# Mutational analysis of a nanobody designed against a Rhizobiaceae calcium-binding protein

Target, a calcium-binding protein from Rhizobiaceae: MANINGNNKANTLRGTSGHDDIEGRGGDDRLFGRGGNDDLEGGDGNDVLDGGGGRNDLEGGLGNDVFIFRKGKTDIDDFGRGNDTVKIDRDLGVDNFRELMALAKSVDGGEDVLIDFGRHELRFEDTKLSDLKASDFDFI

Starting nanobody (both chains are numbered sequentially): EVQLVESGGGLVQAGESLRLSCAASGSISSILVMGWYRQPPGKQREGVAAISKSGNTKYAESVKGRFAISKANAKNTVYLQMNSLRPEDTAVYYCKVSLPGGRYWGQGTQVTVSS

The two are predicted to dock like this:
């Protein structure tokens, strides 16, 4: 387990293969959890968060943040604060918003959205299906 | 490898209906989503409808309420029921399947709607 903290400048922060706690703080940061079950917090600024494999919790914070999802099970705790974007790896098996939303369902009594890729999952906490828009997603 | 065969296109009058079908065969166990796309004359290909493995459906706004995507009982066949057809629905319609590591397109079937 590593605790990795940035400063108020742009930082590139990389976790380990273990459980990591990564905090960018201020500045436009790039956070990479790698393997393991990681907690990533972007902080202020326009941050890029890539939890990597495993089960990860991501919080973008203030600013226009980018969340990268490629595999594993990821919770995004605060999507929609600011103009956030999610980059979806097309290797997951979808190419556009319509296909992505065909995999989406409202869960936890309507409080959350779960996008179920089978072995991989992307969860948006405190989010309604109607809150997600095509402009929120890029397919890479 | 997945193979897709579309059928059901043709020439119809505005207000009429058509049903397209697309049968998938081959290595189909990992298909996540199947769907229909169309390419109108002189335009880019656009999405029409998608259906997930679990049966959840999504539609382009221009076809909501008129088109219905469905799938046959475990035969890996997807259908597009097209009702209340309009001349602007004229296009080549393509079946697509998506899965991890692969994308497959059918050859397309022409739908022409005359006024």
């Amino acid at each position: 387990m590593a605790n990795i903290n940035g400063n108020n400048k742009a930082n590139t922060l990389r976790g380990t293969s273990g459980h990591d706690d990564i905090e960018g703080r201020g500045g436009d940061d790039r956070l990479f959890g790698r393997g393991g079950n990681d907690d990533l917090e972007g902080g202020d600024g326009n941050d890029v968060l890539d939890g990597g494999g495993g089960r990860n919790d991501l919080e973008g914070g203030l600013g226009n943040d980018v969340f990268i999802f490629r595999k594993g099970k990821t919770d995004i705790d605060d999507f929609g604060r600011g103009n956030d974007t999610v980059k979806i790896d097309r290797d997951l098996g979808v190419d556009n918003f319509r296909e992505l939303m065909a995999l989406a369902k409202s869960v936890d009594g309507g409080e959350d959205v779960l996008i179920d890729f089978g072995r991989h999952e992307l969860r948006f906490e405190d989010t309604k299906l109607s809150d997600l828009k095509a402009s929120d997603f890029d397919f890479i | 490898e997945v193979q897709l065969v579309e059928s059901g296109g043709g020439l119809v009058q505005a207000g009429e209906s058509l049903r397209l079908s697309c049968a998938a065969s081959g290595s189909i166990s990992s298909i996540l989503v199947m769907g229909w796309y169309r390419q109108p004359p002189g335009k880019q290909r656009e999405g029409v409808a998608a259906i997930s493995k679990s049966g959840n459906t999504k539609y382009a706004e221009s076809v909501k309420g008129r088109f219905a995507i469905s799938k046959a009982n475990a035969k890996n066949t997807v259908y597009l029921q097209m009702n209340s057809l309009r001349p602007e629905d004229t296009a080549v319609y393509y079946c697509k399947v998506s899965l991890p590591g692969g994308r497959y397109w059918g050859q397309g079937t022409q739908v022409t709607v005359s006024s």

Nothing was measured in the laboratory: every structure and effect described here is a computational prediction.

## 1. S52->V + K96->V + P100->N

The binder's S52, in CDR2, hydrogen-bonds to the backbone of target A102. In CDR3, K96 forms salt bridges with target D95 and E99, while P100 grazes target residues 91–93. The predicted effect is strongly negative, and no reliable complex emerges. Valine can supply neither the hydrogen bond nor the charge, so either loss could be responsible.

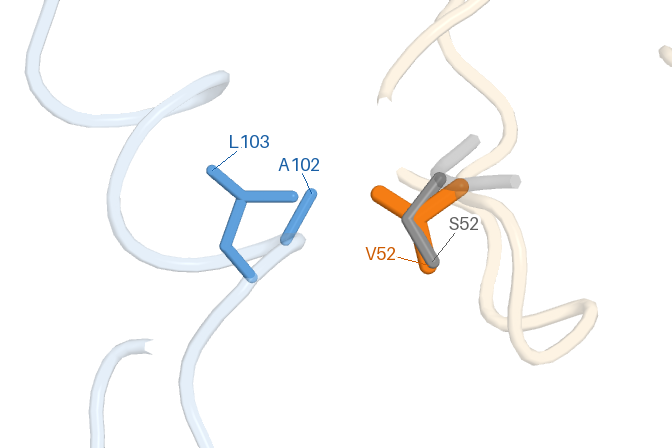
S52->V near target A102 and L103, with the old side chain gray, the new one orange and target residues blue. Dashes in these pictures mark polar contacts in a single prediction; the text counts only contacts that most of the models share.

## 2. V33->N + S52->W + L99->N

V33, in CDR1, rests against target E99, S52 bonds to target A102, and L99, in CDR3, brushes target G93. This combination is computed to be highly unfavorable, leaving the binding mode uncertain. Tryptophan may be too bulky for serine's place, although the three mutations cannot be separated.

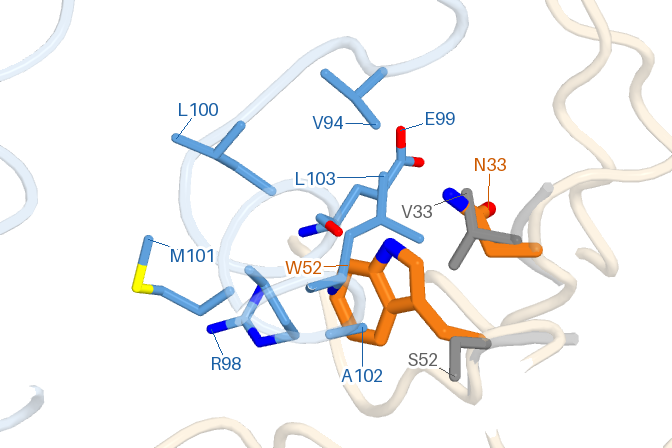
S52->W + V33->N overlaid on the parent's pose, near target E99, A102 and L103.

## 3. L32->S + V33->R + P100->R

The CDR1 residues L32 and V33 lie against target G93 and E99, respectively, while P100 is peripheral. The mutant is predicted to bind far worse and has no dependable pose. Replacing two neighboring hydrophobic side chains with polar ones may outweigh any attraction between arginine and the acidic target.

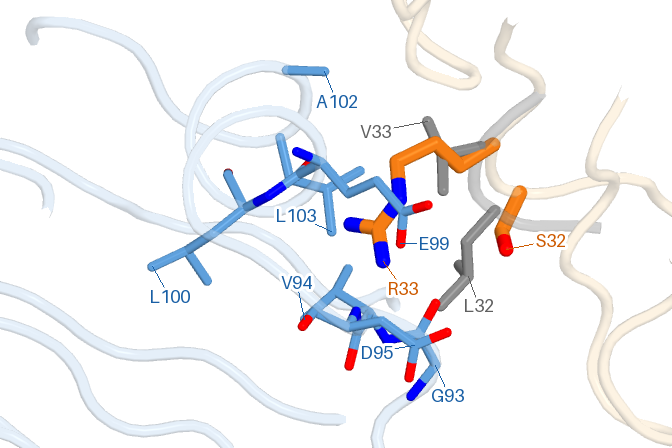
V33->R + L32->S overlaid on the parent's pose, near target G93, E99 and L103.

## 4. S52->N + K58->G + P100->S

Alongside S52, the CDR2 residue K58 packs against target M101 and A102; P100 makes only glancing contact. The predicted effect is severely negative, with no convincing arrangement of the chains. Glycine removes the lysine's packing surface, and asparagine may not reproduce serine's bonding geometry.

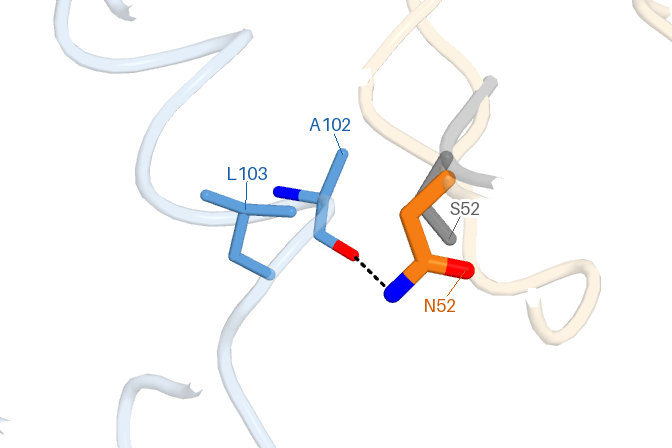
S52->N beside target A102 and L103.

## 5. S52->G + N56->R

S52 and its CDR2 neighbor N56 both hydrogen-bond to the backbone of target A102, and N56 also reaches that of target A104. Replacing them is computed to be very unfavorable, and the model cannot place the nanobody reliably. This exposed backbone probably suits short polar side chains, whereas glycine has none and arginine is long.

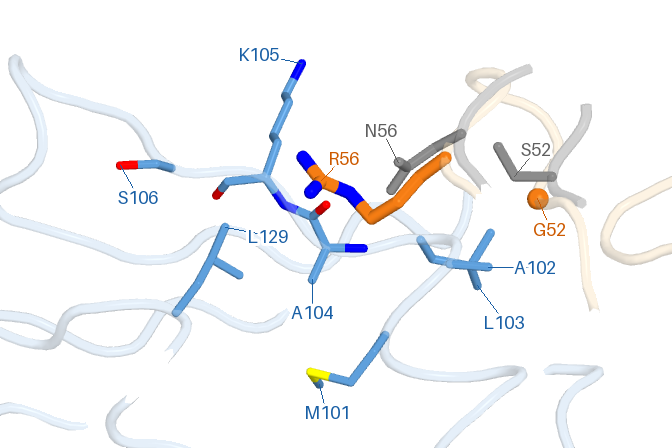
N56->R + S52->G overlaid on the parent's pose, near target A102, L103 and A104.

## 6. V33->I + R103->N

V33 contacts target E99. The binder's R103, in CDR3, forms a salt bridge with target D95 and hydrogen bonds to the backbone of target R90 and V94. Predicted binding is much worse, without a credible complex. The short, neutral asparagine is the likelier cause, since isoleucine adds only one carbon.

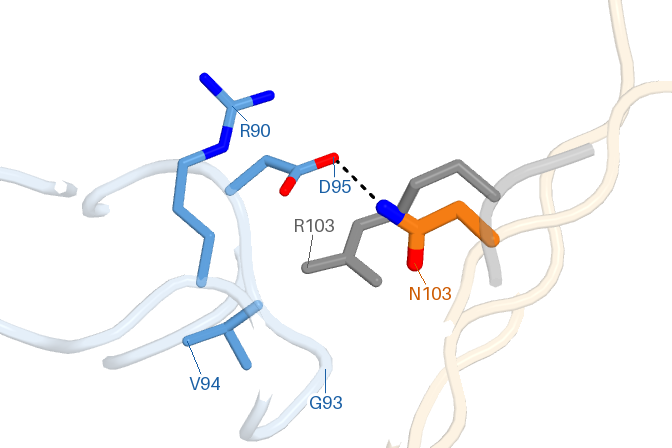
R103->N near target R90, G93, V94 and D95.

## 7. V33->I + S98->G

Both original residues meet target E99, V33 through packing and S98, in CDR3, through a hydrogen bond. The pair of mutations is computed to be favorable and becomes the parent sequence.

I33 retains the packing, while G98 gives up the bond and only skims target G93. Among other shifts, binder L32 moves from target G93 to F117, and binder K96 gains a bond to the target G93 backbone. A small repositioning may explain the gain, which belongs to neither mutation alone. The tolerance of I33 also points to R103->N as the problem in mutant 6.

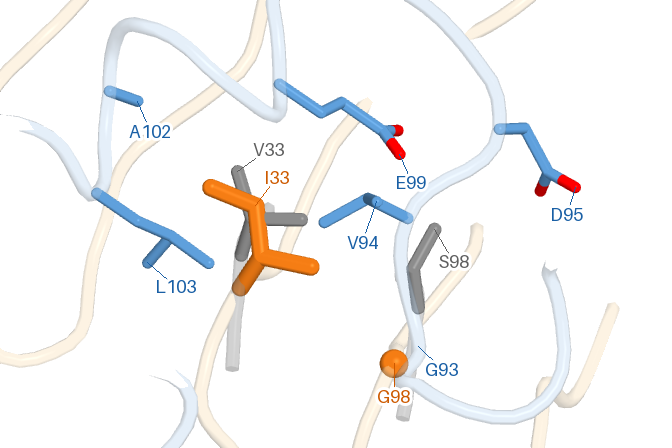
V33->I + S98->G near target G93, E99 and L103.

## 8. K96->L

The binder's K96 pairs with target D95 and E99 and bonds to the backbone of target G93. The predicted effect of this single mutation is strongly negative. Leucine scarcely reaches target E99, and a new salt bridge from binder R103 to that residue does not compensate. The two carboxylates appear to need a positive charge at position 96.

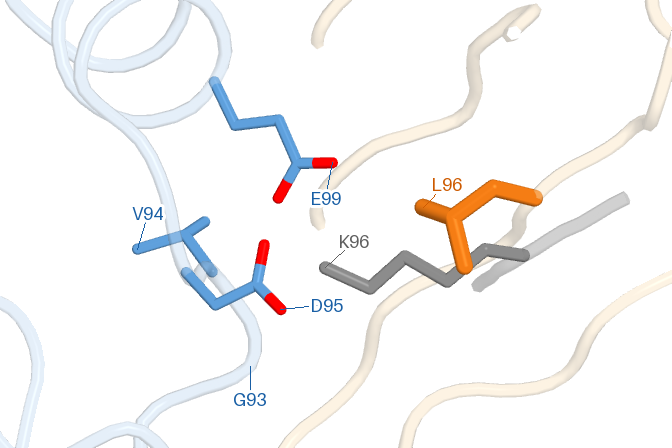
K96->L near target G93, D95 and E99.

## 9. N56->T + R103->Q

N56 bonds to the backbone of target A102, while R103 bonds to that of target R90 and pairs with target D95. The mutant is predicted to bind worse. T56 keeps only packing against target A102. Q103 preserves the backbone bond but meets target D95 with a neutral hydrogen bond. Either downgrade could account for the decline.

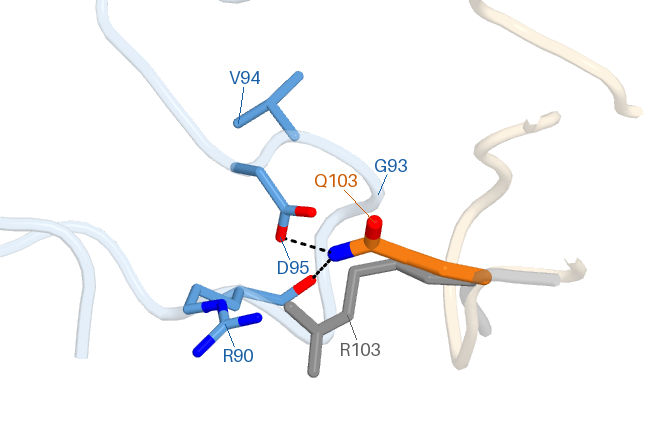
R103->Q near target R90, G93 and D95.

## 10. I33->Y + Y59->L

I33 packs against target E99, and Y59, in CDR2, lies at the fringe near target R98. The computed effect is neutral, so the parent sequence is retained. L59 remains marginal, but Y33 hydrogen-bonds to target E99 and the G93 backbone and contacts target V94 and L103. Binder K96 meanwhile loses its bond to target G93, so the added contacts may partly replace existing ones.

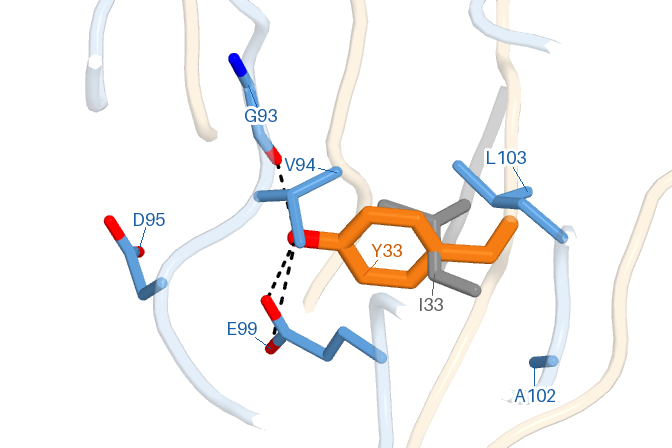
I33->Y near target G93, V94, E99 and L103.

## 11. Y59->D + G98->S + G102->S

All three binder residues make only faint contact: Y59 with target R98, G98 with target G93, and G102, in CDR3, with target D91 and G93. The predicted effect is positive, and this mutant becomes the parent sequence.

None of the new side chains engages the target firmly, including the restored S98, so their own contacts do not explain the result. Binder L32 and I33 now both pack against target L103, suggesting an indirect improvement in hydrophobic fit.

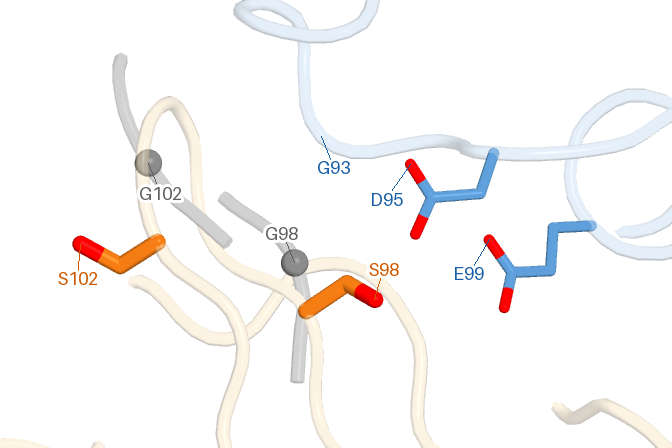
G98->S + G102->S, with target G93, D95 and E99.

## 12. R103->H

In this parent, R103 bonds to the backbone of target R90 and V94, lies along target G93 and pairs with target D95. Histidine is computed to be highly unfavorable, yielding no trustworthy pose. Like the asparagine and glutamine tried earlier, it is shorter and largely uncharged, suggesting that arginine's reach and charge matter.

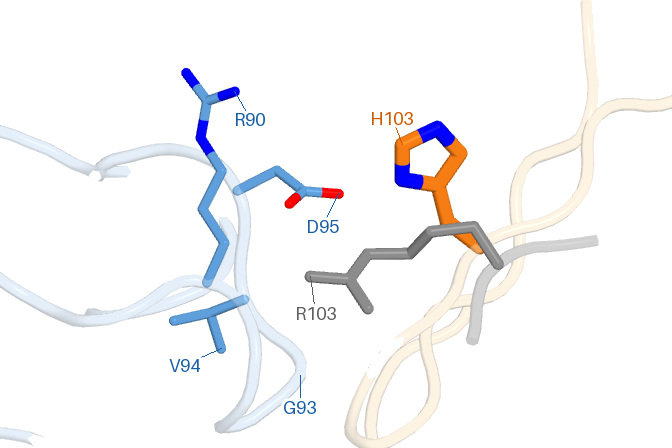
R103->H near target R90, V94 and D95.

## 13. S98->N

S98 now sits only loosely against target G93, D95 and E99. With asparagine, the nanobody is predicted to bind better, and the mutation enters the parent sequence. N98 packs against target G93 and hydrogen-bonds to both its backbone and target E99. The longer amide probably spans a gap that serine leaves open.

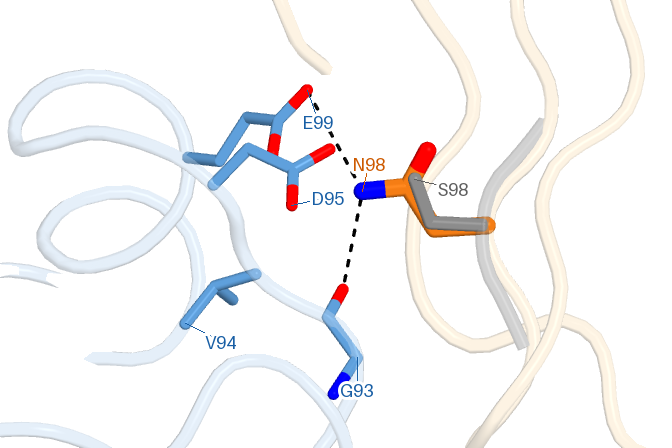
S98->N near target G93, D95 and E99.

## 14. S52->T + N98->H

S52 bonds to target A102, and N98 links target G93 and E99. The predicted effect is sharply negative, and the complex is no longer well defined. Although both replacements can form hydrogen bonds, threonine's methyl group or histidine's ring may fit poorly.

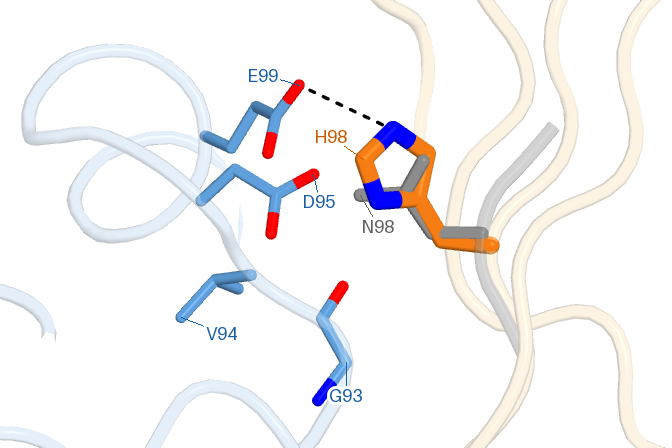
N98->H near target G93, D95 and E99.

## 15. S52->K + N98->S

These mutations replace the same partners of target A102, G93 and E99. The mutant is predicted to bind far worse, with no reliable orientation. Because it differs from mutant 11 only by S52->K, the lysine is implicated. Together with the earlier replacements, this suggests that position 52 needs a compact hydroxyl side chain.

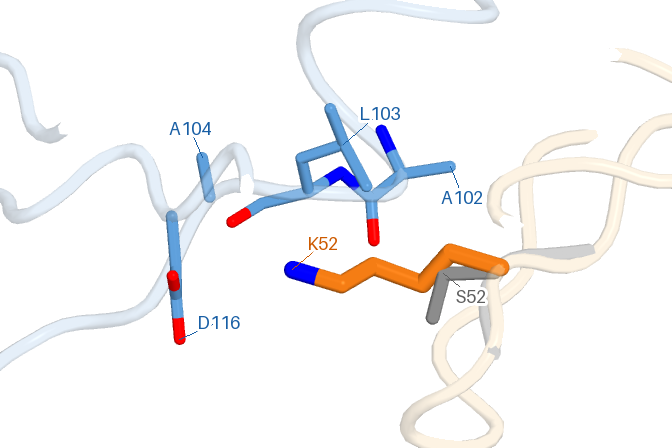
S52->K overlaid on the parent's pose, near target A102, A104 and D116.

## 16. S52->K + L99->K + R103->G

S52 holds the backbone of target A102, L99 grazes target G93, and R103 engages target R90, V94 and D95. The combination is computed to be very unfavorable and gives no convincing complex. Removing two apparent anchors probably suffices, leaving the effect of L99->K unknown.

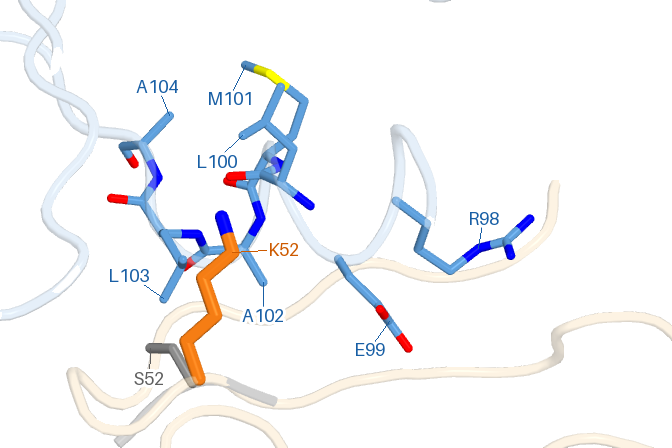
S52->K overlaid on the parent's pose, near target M101, A102 and L103.

## 17. L32->A

L32 packs against target G93, L103 and F117. The predicted effect of shortening it is negative. Alanine hardly reaches target G93 and L103 and loses target F117, while binder R103 loses its bond to target V94. This hydrophobic patch appears to need a larger side chain.

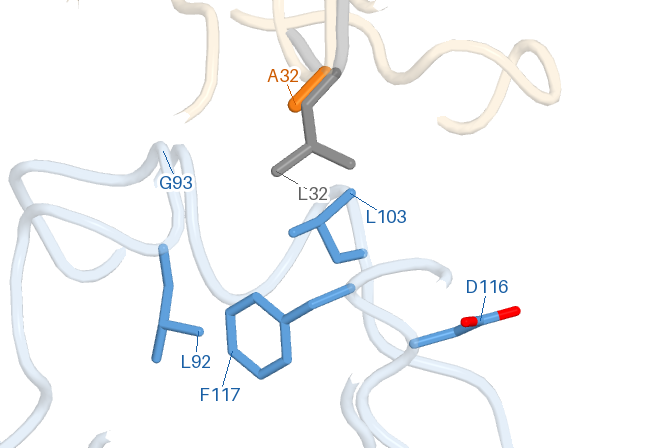
L32->A near target G93, L103 and F117.

## The final design and the target's preferences

The best design is mutant 13, which carries V33->I + Y59->D + S98->N + G102->S. It has a confidently modeled interface and is predicted to bind far better than the starting nanobody.

Final sequence: EVQLVESGGGLVQAGESLRLSCAASGSISSILIMGWYRQPPGKQREGVAAISKSGNTKDAESVKGRFAISKANAKNTVYLQMNSLRPEDTAVYYCKVNLPGSRYWGQGTQVTVSS

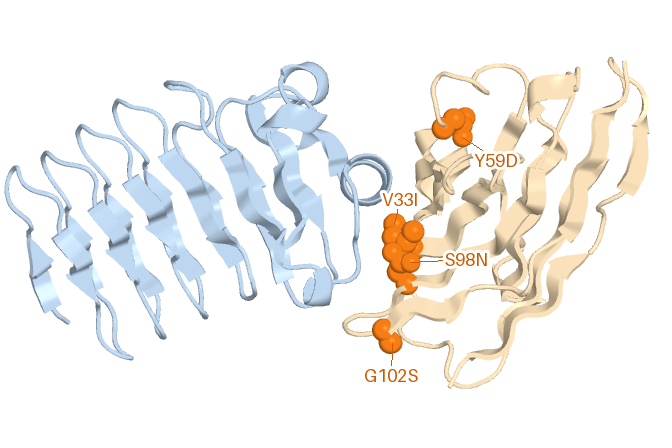
The final complex, with the target pale blue, the binder pale orange and side chains that differ from the start as orange spheres.

The predictions favor positive charge at binder K96 and R103, facing target D95 and E99, with the arginine also bonding to the target's loop backbone. They favor short polar residues for backbone hydrogen bonds: N98 to target G93 (as well as the E99 side chain), and S52 and N56 to target A102. Large hydrophobic side chains suit positions 32 and 33 over target L103, with L32 also reaching target F117; tyrosine appears tolerated at 33. Binder Y37, which bonds to target N96 and E99, and K58, against target M101 and A102, complete the main contacts but were never tested alone.

The predictions argue against removing the charge at 96 or 103, shrinking L32, or replacing S52. Every mutant lacking that serine fared far worse, although each carried other mutations too.